Q: The target is a GAF domain-containing protein from Zwartia: MKDALNKKVQQLCHGVDEIAMALLERELLTINLFHPEQMELERLFSSNPQAYPTGGRKQKRGTAWGQHVLIDQKVFVGEGIDAIRQSFDDHETITRLGLQSIINIPITSDTHCLGTLNILMKHPKIRTEHIDTARQLGTLLRTGLLDLHCNTPK

The starting nanobody, numbered sequentially, is: EVQLQESGGGLVQAGGSLRLSCAASGRTSSIIIMGWFRQAPGKEREFVAEIFWYGGSTYYADSVKGRFTISRDNAKNTVYLQMNSLKPEDTAVYYCAALLLGRSLAQYWGQGTQVTVSS

In silico complex, binder last:
């Protein structure tokens, strides 16, 4: 049932957020579902729902970030406010929250992007070990996002 | 690089209770989730309960909600499963599992402990 599947996925997202808080110094974490036909992201989870509420759709067609993360399925790392300003339409909100760095992990199955794990921190420098941990958290999310894609009515 | 040792299984009458323990040893600093699975004869292994090591959030299979409680003792690297109101259909080998961060995610299993619930 969709309500039970959504609840299970939300529980997984919450657990991933707990790990990220402990190990990655996350200040903000979001998890997005990717809708490839529309080239849109839908926020499934937010550690700060007031600033970044769940739901809605954000268009990524024609963006360099969308090509890099969603199409090419590569990790994006933005260190410092200038990197964030160059890549994100919501950079003013990110800056207002005091956030100075971002990791975007594409969550993939086979050759398809299912969504993204997004981790933002108050410090500008990101260590390789944090990127490695974030990738593993993305892997933990894979099955949940795949189930949502397979069980969502078309 | 993690060894998991279950204990506390046994024979109990329906309606009774058991408490399972699972002690982790080895490179336990990388544990992020611990939990319990079970396997009845002729059936696939099924999820029972899990606890996130950071934050302590717990999740249960629908078949055990309200009857089973998972908890942890971080100092001893031990997870517990309190099983109340046991039913014959809870009869199974119960396995402890741990999920670890490393070069990649790795899941480790214990040897299992038998739980038998008689009518």
């Amino acid at each position: 049932m969709k309500d039970a599947l959504n609840k299970k996925v939300q529980q997984l997202c919450h657990g991933v957020d707990e790990i990220a808080m402990a190990l990655l110094e996350r200040e903000l974490l979001t998890i997005n579902l990717f809708h490839p036909e529309q080239m849109e992201l839908e926020r499934l989870f937010s550690s700060n729902p007031q600033a970044y509420p769940t739901g809605g759709r954000k268009q990524k067609r024609g963006t360099a970030w969308g090509q890099h993360v969603l199409i090419d399925q590569k990790v994006f790392v933005g260190e410092g406010i200038d990197a964030i300003r160059q890549s994100f339409d919501d950079h003013e909100t990110i800056t207002r929250l005091g956030l100075q760095s971002i990791i975007n992990i594409p969550i993939t199955s086979d050759t398809h992007c299912l969504g993204t794990l997004n981790i933002l921190m108050k410090h500008p420098k990101i260590r390789t070990e944090h990127i490695d941990t974030a990738r593993q958290l993305g892997t933990l999310l894979r099955t949940g996002l795949l189930d949502l894609h397979c069980n969502t009515p078309k | 690089e993690v060894q998991l040792q279950e204990s506390g299984g046994g024979l109990v009458q329906a309606g009774g209770s058991l408490r399972l323990s699972c002690a982790a040893s080895g490179r336990t600093s990388s544990i992020i989730i611990m939990g319990w699975f079970r396997q009845a004869p002729g059936k696939e292994r099924e999820f029972v309960a899990e606890i996130f090591w950071y934050g302590g959030s717990t999740y249960y299979a629908d078949s055990v909600k309200g009857r089973f409680t998972i908890s942890r003792d971080n100092a001893k690297n031990t997870v517990y499963l309190q099983m109340n109101s046991l039913k014959p259909e809870d009869t199974a080998v119960y396995y402890c599992a741990a999920l670890l961060l490393g070069r990649s995610l790795a899941q480790y299993w214990g040897q299992g402990t038998q739980v038998t619930v008689s009518s």

A: However plausible they seem, all structures and binding effects here are computed, not measured.

Q: Say what serine 57 to threonine, with arginine 103 to proline, does to the interaction.

A: It is predicted to tighten, making this design the baseline. In CDR2, Thr57 keeps serine's hydrogen bond to the target's Glu18, while CDR3 position 103 still only grazes Gln136. The binder's Thr58 backbone replaces Tyr59 in bonding to the target's Gln11, Tyr59 settles against Lys8, and the binder's Lys65 leaves the like-charged Lys7. Either substitution could be responsible.

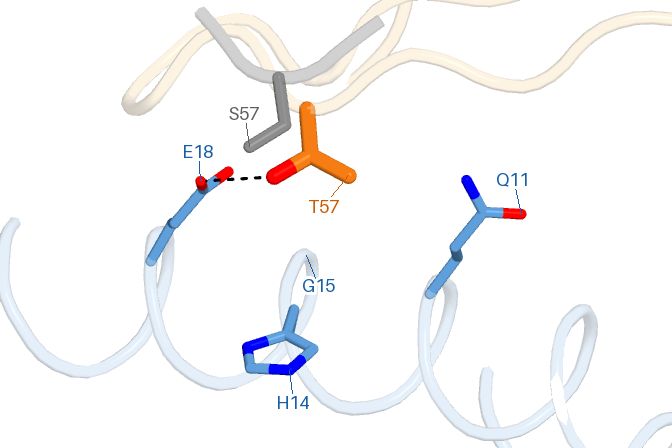
Serine 57 to threonine near Gln11 and Glu18, with the old side chain gray, the new orange and target residues blue. These views use one predicted model apiece and draw its polar contacts as dashes; a bond that most other predictions lack is treated as absent in the text.

Q: Do glycine 55 to threonine and glycine 56 to leucine make a weaker binder?

A: Yes, much weaker in prediction, with no reliable pose. Both glycines skim the target's Glu18; larger residues may crowd it or strain the CDR2 turn.

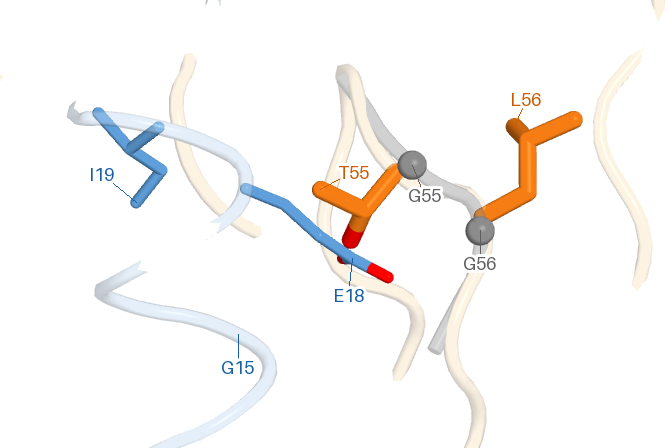
Glycine 55 to threonine and glycine 56 to leucine, overlaid on the earlier pose near Glu18 and Ile19.

Q: If we introduce glycine 56 to threonine and leucine 105 to aspartate, should we expect improvement?

A: No, expect a steep decline and an uncertain placement. The binder's Leu105 rests against the target's Gln136, Thr139 and Leu140, a partly greasy patch that probably suits a charge poorly. Replacing Gly56 may also hurt.

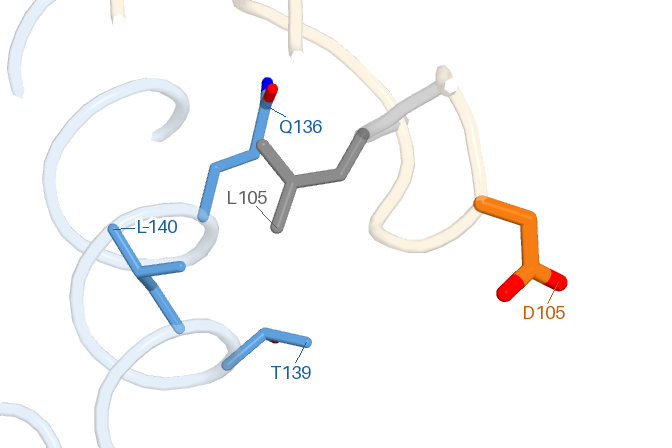
Leucine 105 to aspartate, overlaid on the earlier pose beside Gln136, Thr139 and Leu140.

Q: Should glycine 102 to serine and glutamine 107 to glutamate go into affinity maturation?

A: No; they seem to undermine predicted binding severely, leaving no convincing pose. The binder's Gln107 has no lasting contact, but Gly102 bonds through its backbone to the target's Gln136, an arrangement a side chain might disturb.

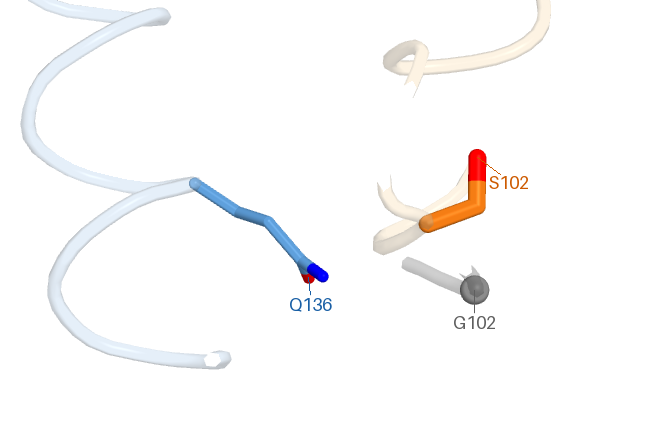
Glycine 102 to serine beside the target's Gln136.

Q: Imagine the baseline with phenylalanine 52 to histidine and tyrosine 59 to glutamate. How does affinity compare?

A: Predicted affinity is far lower, and the pose is unresolved. The binder's Phe52 covers the target's Leu12, Gly15 and Ile19, a nonpolar helix face probably ill suited to histidine. Glutamate could in principle pair with the target's Lys8, but gives up the ring lying against it.

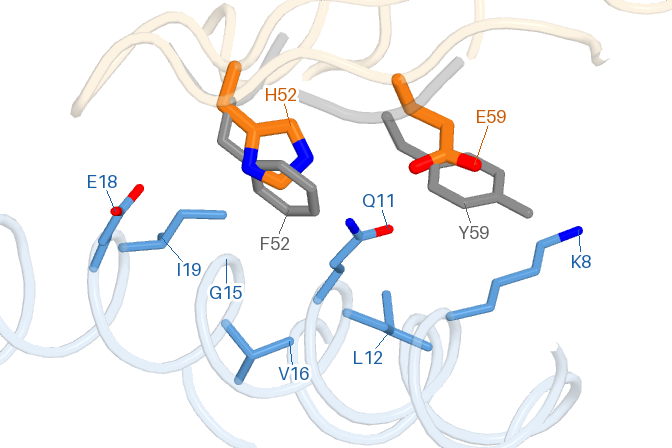
Phenylalanine 52 to histidine and tyrosine 59 to glutamate near the target's Lys8, Leu12, Gly15 and Ile19.

Q: What do tyrosine 54 to histidine and glycine 102 to serine do to the interaction?

A: They loosen it greatly in the model, which finds no dependable pose. The binder's Tyr54 lies across the target's Ile19, Ala22 and Leu23, which a smaller, more polar ring may cover badly. Serine 102 is again a suspect too.

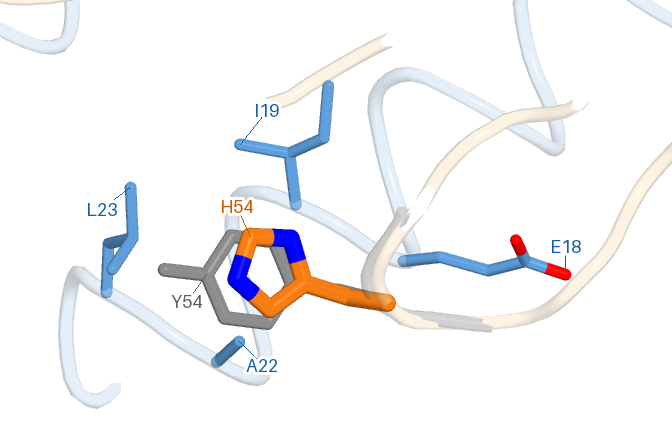
Tyrosine 54 to histidine beside the target's Ile19, Ala22 and Leu23.

Q: Is the binder weaker with phenylalanine 52 to alanine and tyrosine 59 to tryptophan?

A: Yes, predicted to be far weaker, without a settled placement. Alanine removes the ring over the target's Leu12, Gly15 and Ile19, and tryptophan may be too bulky beside Lys8.

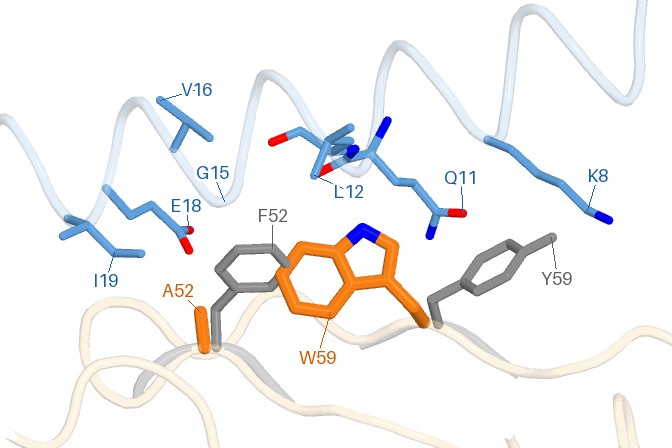
Phenylalanine 52 to alanine and tyrosine 59 to tryptophan near the target's Lys8, Leu12 and Ile19.

Q: Should we expect glycine 56 to alanine and leucine 101 to phenylalanine to improve things?

A: No, expect a decline. Ala56 gains a backbone hydrogen bond to the target's Glu18. Where Leu101 leans on Gln136, phenylalanine also reaches Ile19, Leu23, Thr133 and Leu137. The binder's Thr57 and Tyr59 add contacts too, but its Ile33 loses the target's Leu140. That loss may matter; more contact evidently need not mean a better fit.

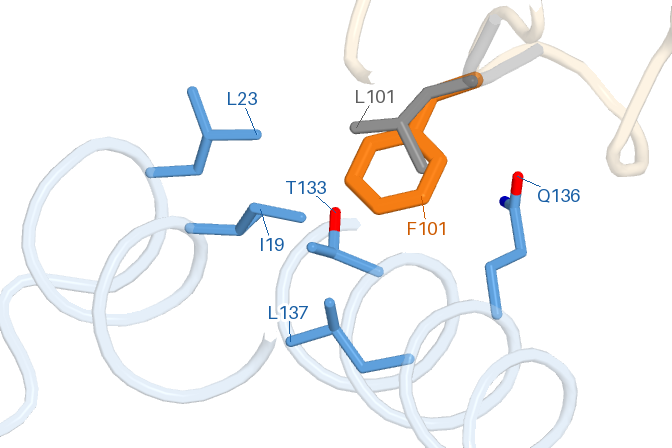
Leucine 101 to phenylalanine among the target's Ile19, Leu23, Thr133, Gln136 and Leu137.

Q: Do glycine 102 to arginine and serine 104 to aspartate belong in a maturation round?

A: No; computed binding suffers badly. Arg102 hydrogen-bonds to the target's Thr133 in place of glycine's backbone bond to Gln136, and Asp104 bonds to Gln136, which serine only brushes. However, the binder's Ile33 leaves Leu140 and its Leu105 leaves Gln136, suggesting that the new bonds cost snug packing.

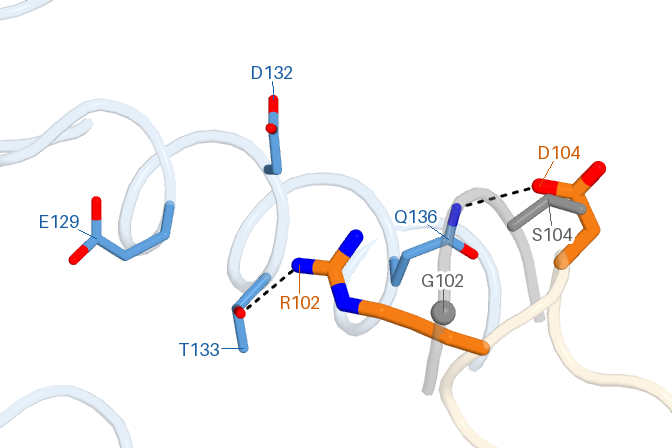
Glycine 102 to arginine and serine 104 to aspartate near the target's Thr133 and Gln136.

Q: Picture threonine 57 to asparagine with tyrosine 59 to aspartate. How does affinity compare with the baseline?

A: It is predicted to be much lower. Asn57 loses the hydrogen bond to the target's Glu18, and Asp59 hardly reaches Lys8 despite their opposite charges. The binder's Thr58 also loses its bond to Gln11, so this stretch seems to lose its grip.

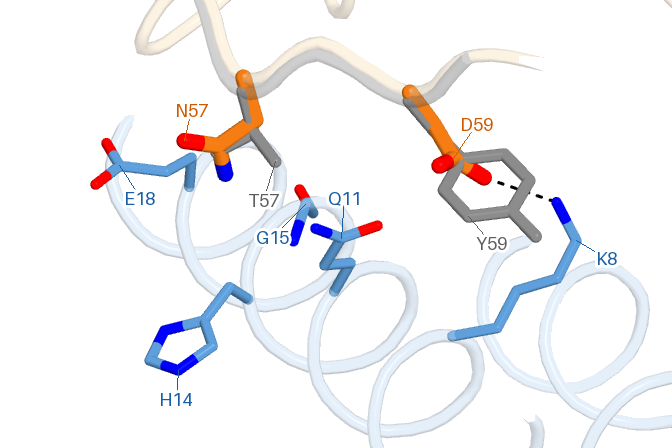
Threonine 57 to asparagine and tyrosine 59 to aspartate near the target's Lys8, Gln11 and Glu18.

Q: Say how phenylalanine 52 to serine and threonine 57 to serine affect the interaction.

A: The modelled interaction loosens sharply, with no trustworthy pose. Serine 57 bonds to the target's Glu18 in the starting design, so the likelier cause is losing the Phe52 ring over Leu12, Gly15 and Ile19.

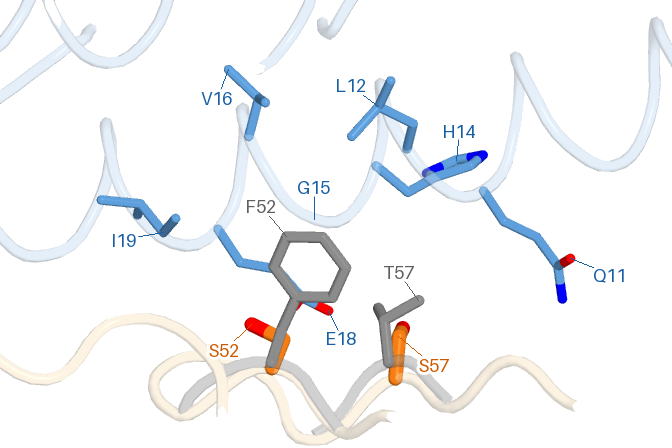
Phenylalanine 52 to serine and threonine 57 to serine, overlaid on the earlier pose near Gly15, Glu18 and Ile19.

Q: Do tyrosine 59 to tryptophan and glycine 102 to serine weaken the binder?

A: Yes, greatly in prediction, and its position becomes unclear. The substitutions may disturb packing on the target's Lys8 and the backbone bond to Gln136, respectively. Neither appears alone, so their effects cannot be separated.

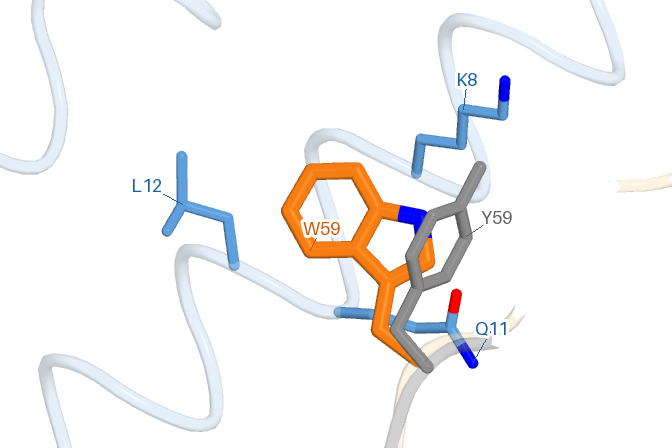
Tyrosine 59 to tryptophan beside the target's Lys8, Gln11 and Leu12.

Q: With proline 103 to aspartate and serine 104 to phenylalanine, should the binder improve?

A: No, a decline is expected. Both positions only graze the target's Gln136, before and after. The binder's Leu101 gains Thr133 while its Ile33 loses Leu140, perhaps because CDR3 shifts without proline's rigidity.

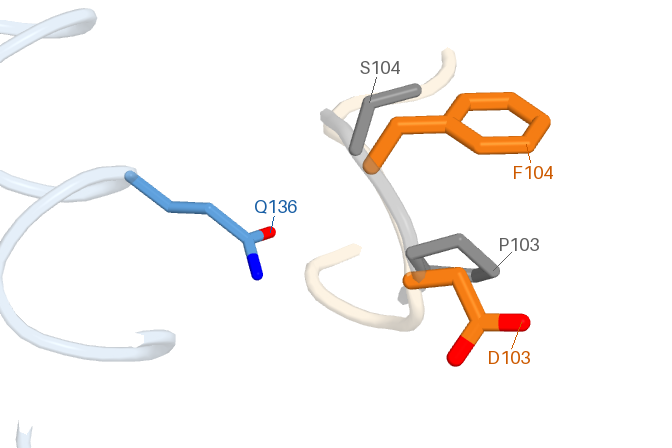
Proline 103 to aspartate and serine 104 to phenylalanine near the target's Gln136.

Q: Should maturation include tyrosine 54 to valine and leucine 99 to phenylalanine?

A: No; predicted binding falls steeply, with no credible pose. Valine is probably too short to span the target's Ile19, Ala22 and Leu23. The binder's Leu99 just brushes Leu140, and a ring there might crowd its neighbours.

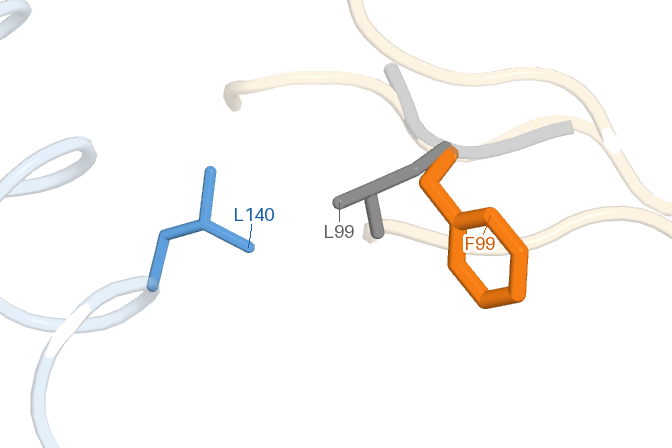
Leucine 99 to phenylalanine, overlaid on the earlier pose near the target's Leu140.

Q: Suppose the only differences are glycine 102 to serine and serine 104 to aspartate. How does affinity compare?

A: Far lower, as computed. Ser102 loses the backbone bond to the target's Gln136, Asp104 makes no lasting contact, and the binder's Leu105 slips off Gln136. Every design replacing Gly102 fares badly, suggesting glycine matters, though each has a second substitution.

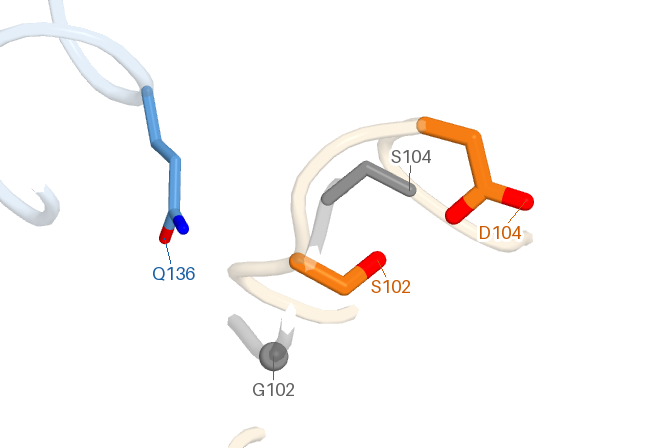
Glycine 102 to serine and serine 104 to aspartate beside the target's Gln136.

Q: What do tryptophan 53 to valine and alanine 106 to proline do to the interaction?

A: They tighten it in prediction, and this design becomes the baseline. Neither position, in CDR2 and CDR3 respectively, steadily touches the target before or after, and the binder's Leu105 even loses Gln136. The contacts do not explain the gain; loop shape or stiffness might.

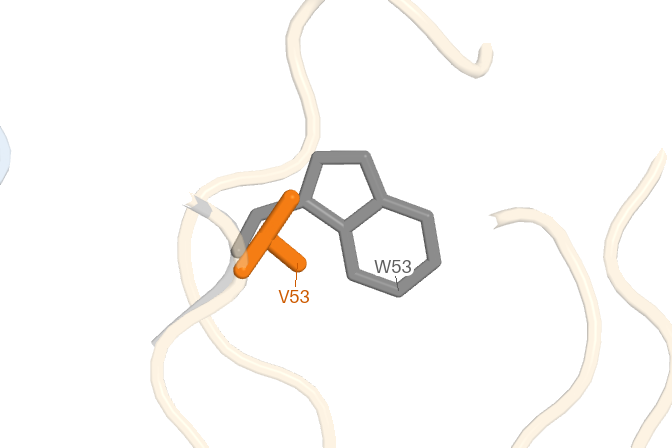
Tryptophan 53 to valine, with no target residue close enough to draw.

Q: Do isoleucine 33 to asparagine and tyrosine 54 to phenylalanine give a weaker binder?

A: Yes, far weaker in the model, with no firm placement. Asparagine puts a polar group where CDR1's Ile33 meets the target's Leu140, probably a poor match. Phenylalanine keeps a ring to cover Ile19, Ala22 and Leu23, but drops the hydroxyl.

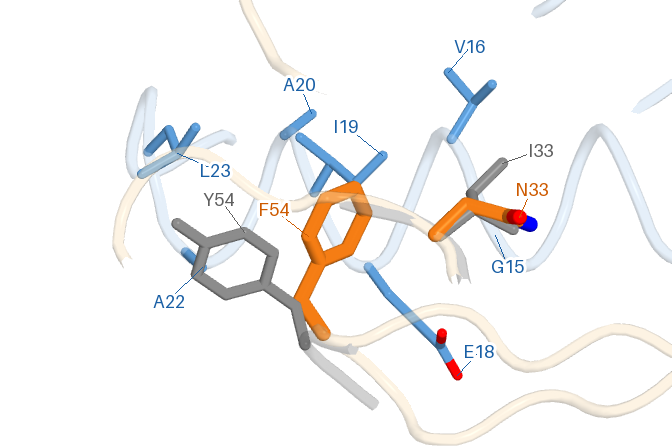
Tyrosine 54 to phenylalanine and isoleucine 33 to asparagine, overlaid on the earlier pose with Ile19, Ala22 and Leu23 drawn.

Q: If we introduce tyrosine 54 to phenylalanine and glycine 55 to arginine, should we expect improvement?

A: No, expect a large decline and an undefined pose. Arginine might seem suited to the target's nearby Glu18, but the turn may need glycine's flexibility. The missing Tyr54 hydroxyl could also contribute.

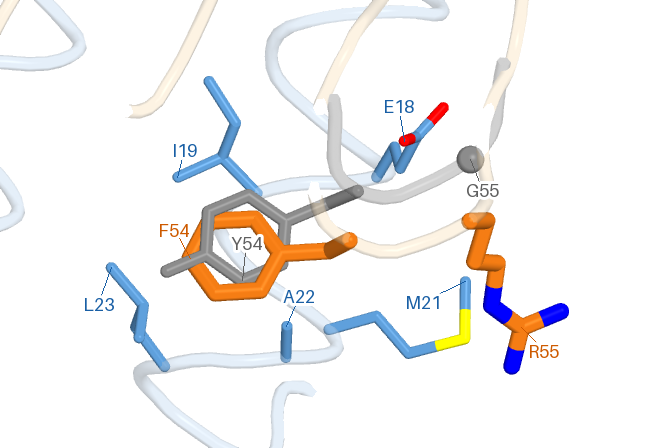
Tyrosine 54 to phenylalanine and glycine 55 to arginine near the target's Glu18, Ile19 and Leu23.

Q: Which design is best overall?

A: The one carrying serine 57 to threonine, arginine 103 to proline, tryptophan 53 to valine and alanine 106 to proline. It is predicted to bind far better than the start, with a confidently modelled interface: EVQLQESGGGLVQAGGSLRLSCAASGRTSSIIIMGWFRQAPGKEREFVAEIFVYGGTTYYADSVKGRFTISRDNAKNTVYLQMNSLKPEDTAVYYCAALLLGPSLPQYWGQGTQVTVSS

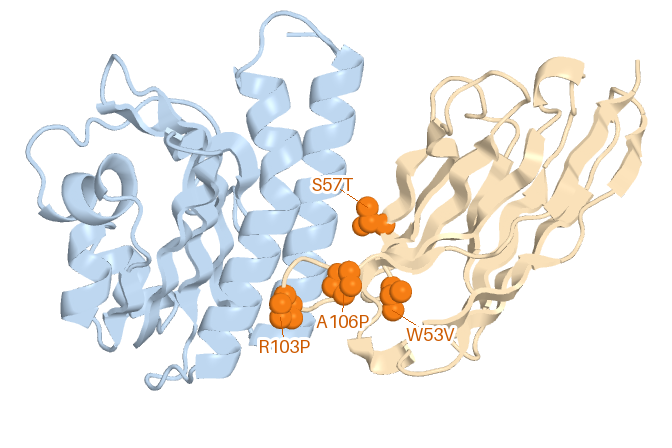
The final complex, with the target pale blue, the binder pale orange and side chains differing from the start as orange spheres.

Q: What does this target want from a binder?

A: The predictions favor nonpolar cover for its helices: binder Phe52 over Leu12, Gly15 and Ile19; Tyr54 over Ile19, Ala22 and Leu23; Ile32 on Ile19; Ile33 on Leu140; and Leu105 on Thr139 and Leu140. At the target's polar residues, they favor a small hydroxyl side chain at binder position 57 bonding to Glu18, Tyr59 against Lys8 and Gln11, and Leu101 and the Gly102 backbone at Gln136. The best design also has prolines at 103 and 106 and valine at 53, all making little or no contact.

They disfavor replacing the binder's glycines 55, 56 and 102, shrinking its contacting rings, putting polar groups on the nonpolar patches, and adding contacts at the expense of Ile33's hold on the target's Leu140. Since the substitutions come in pairs, each single-position preference remains an inference.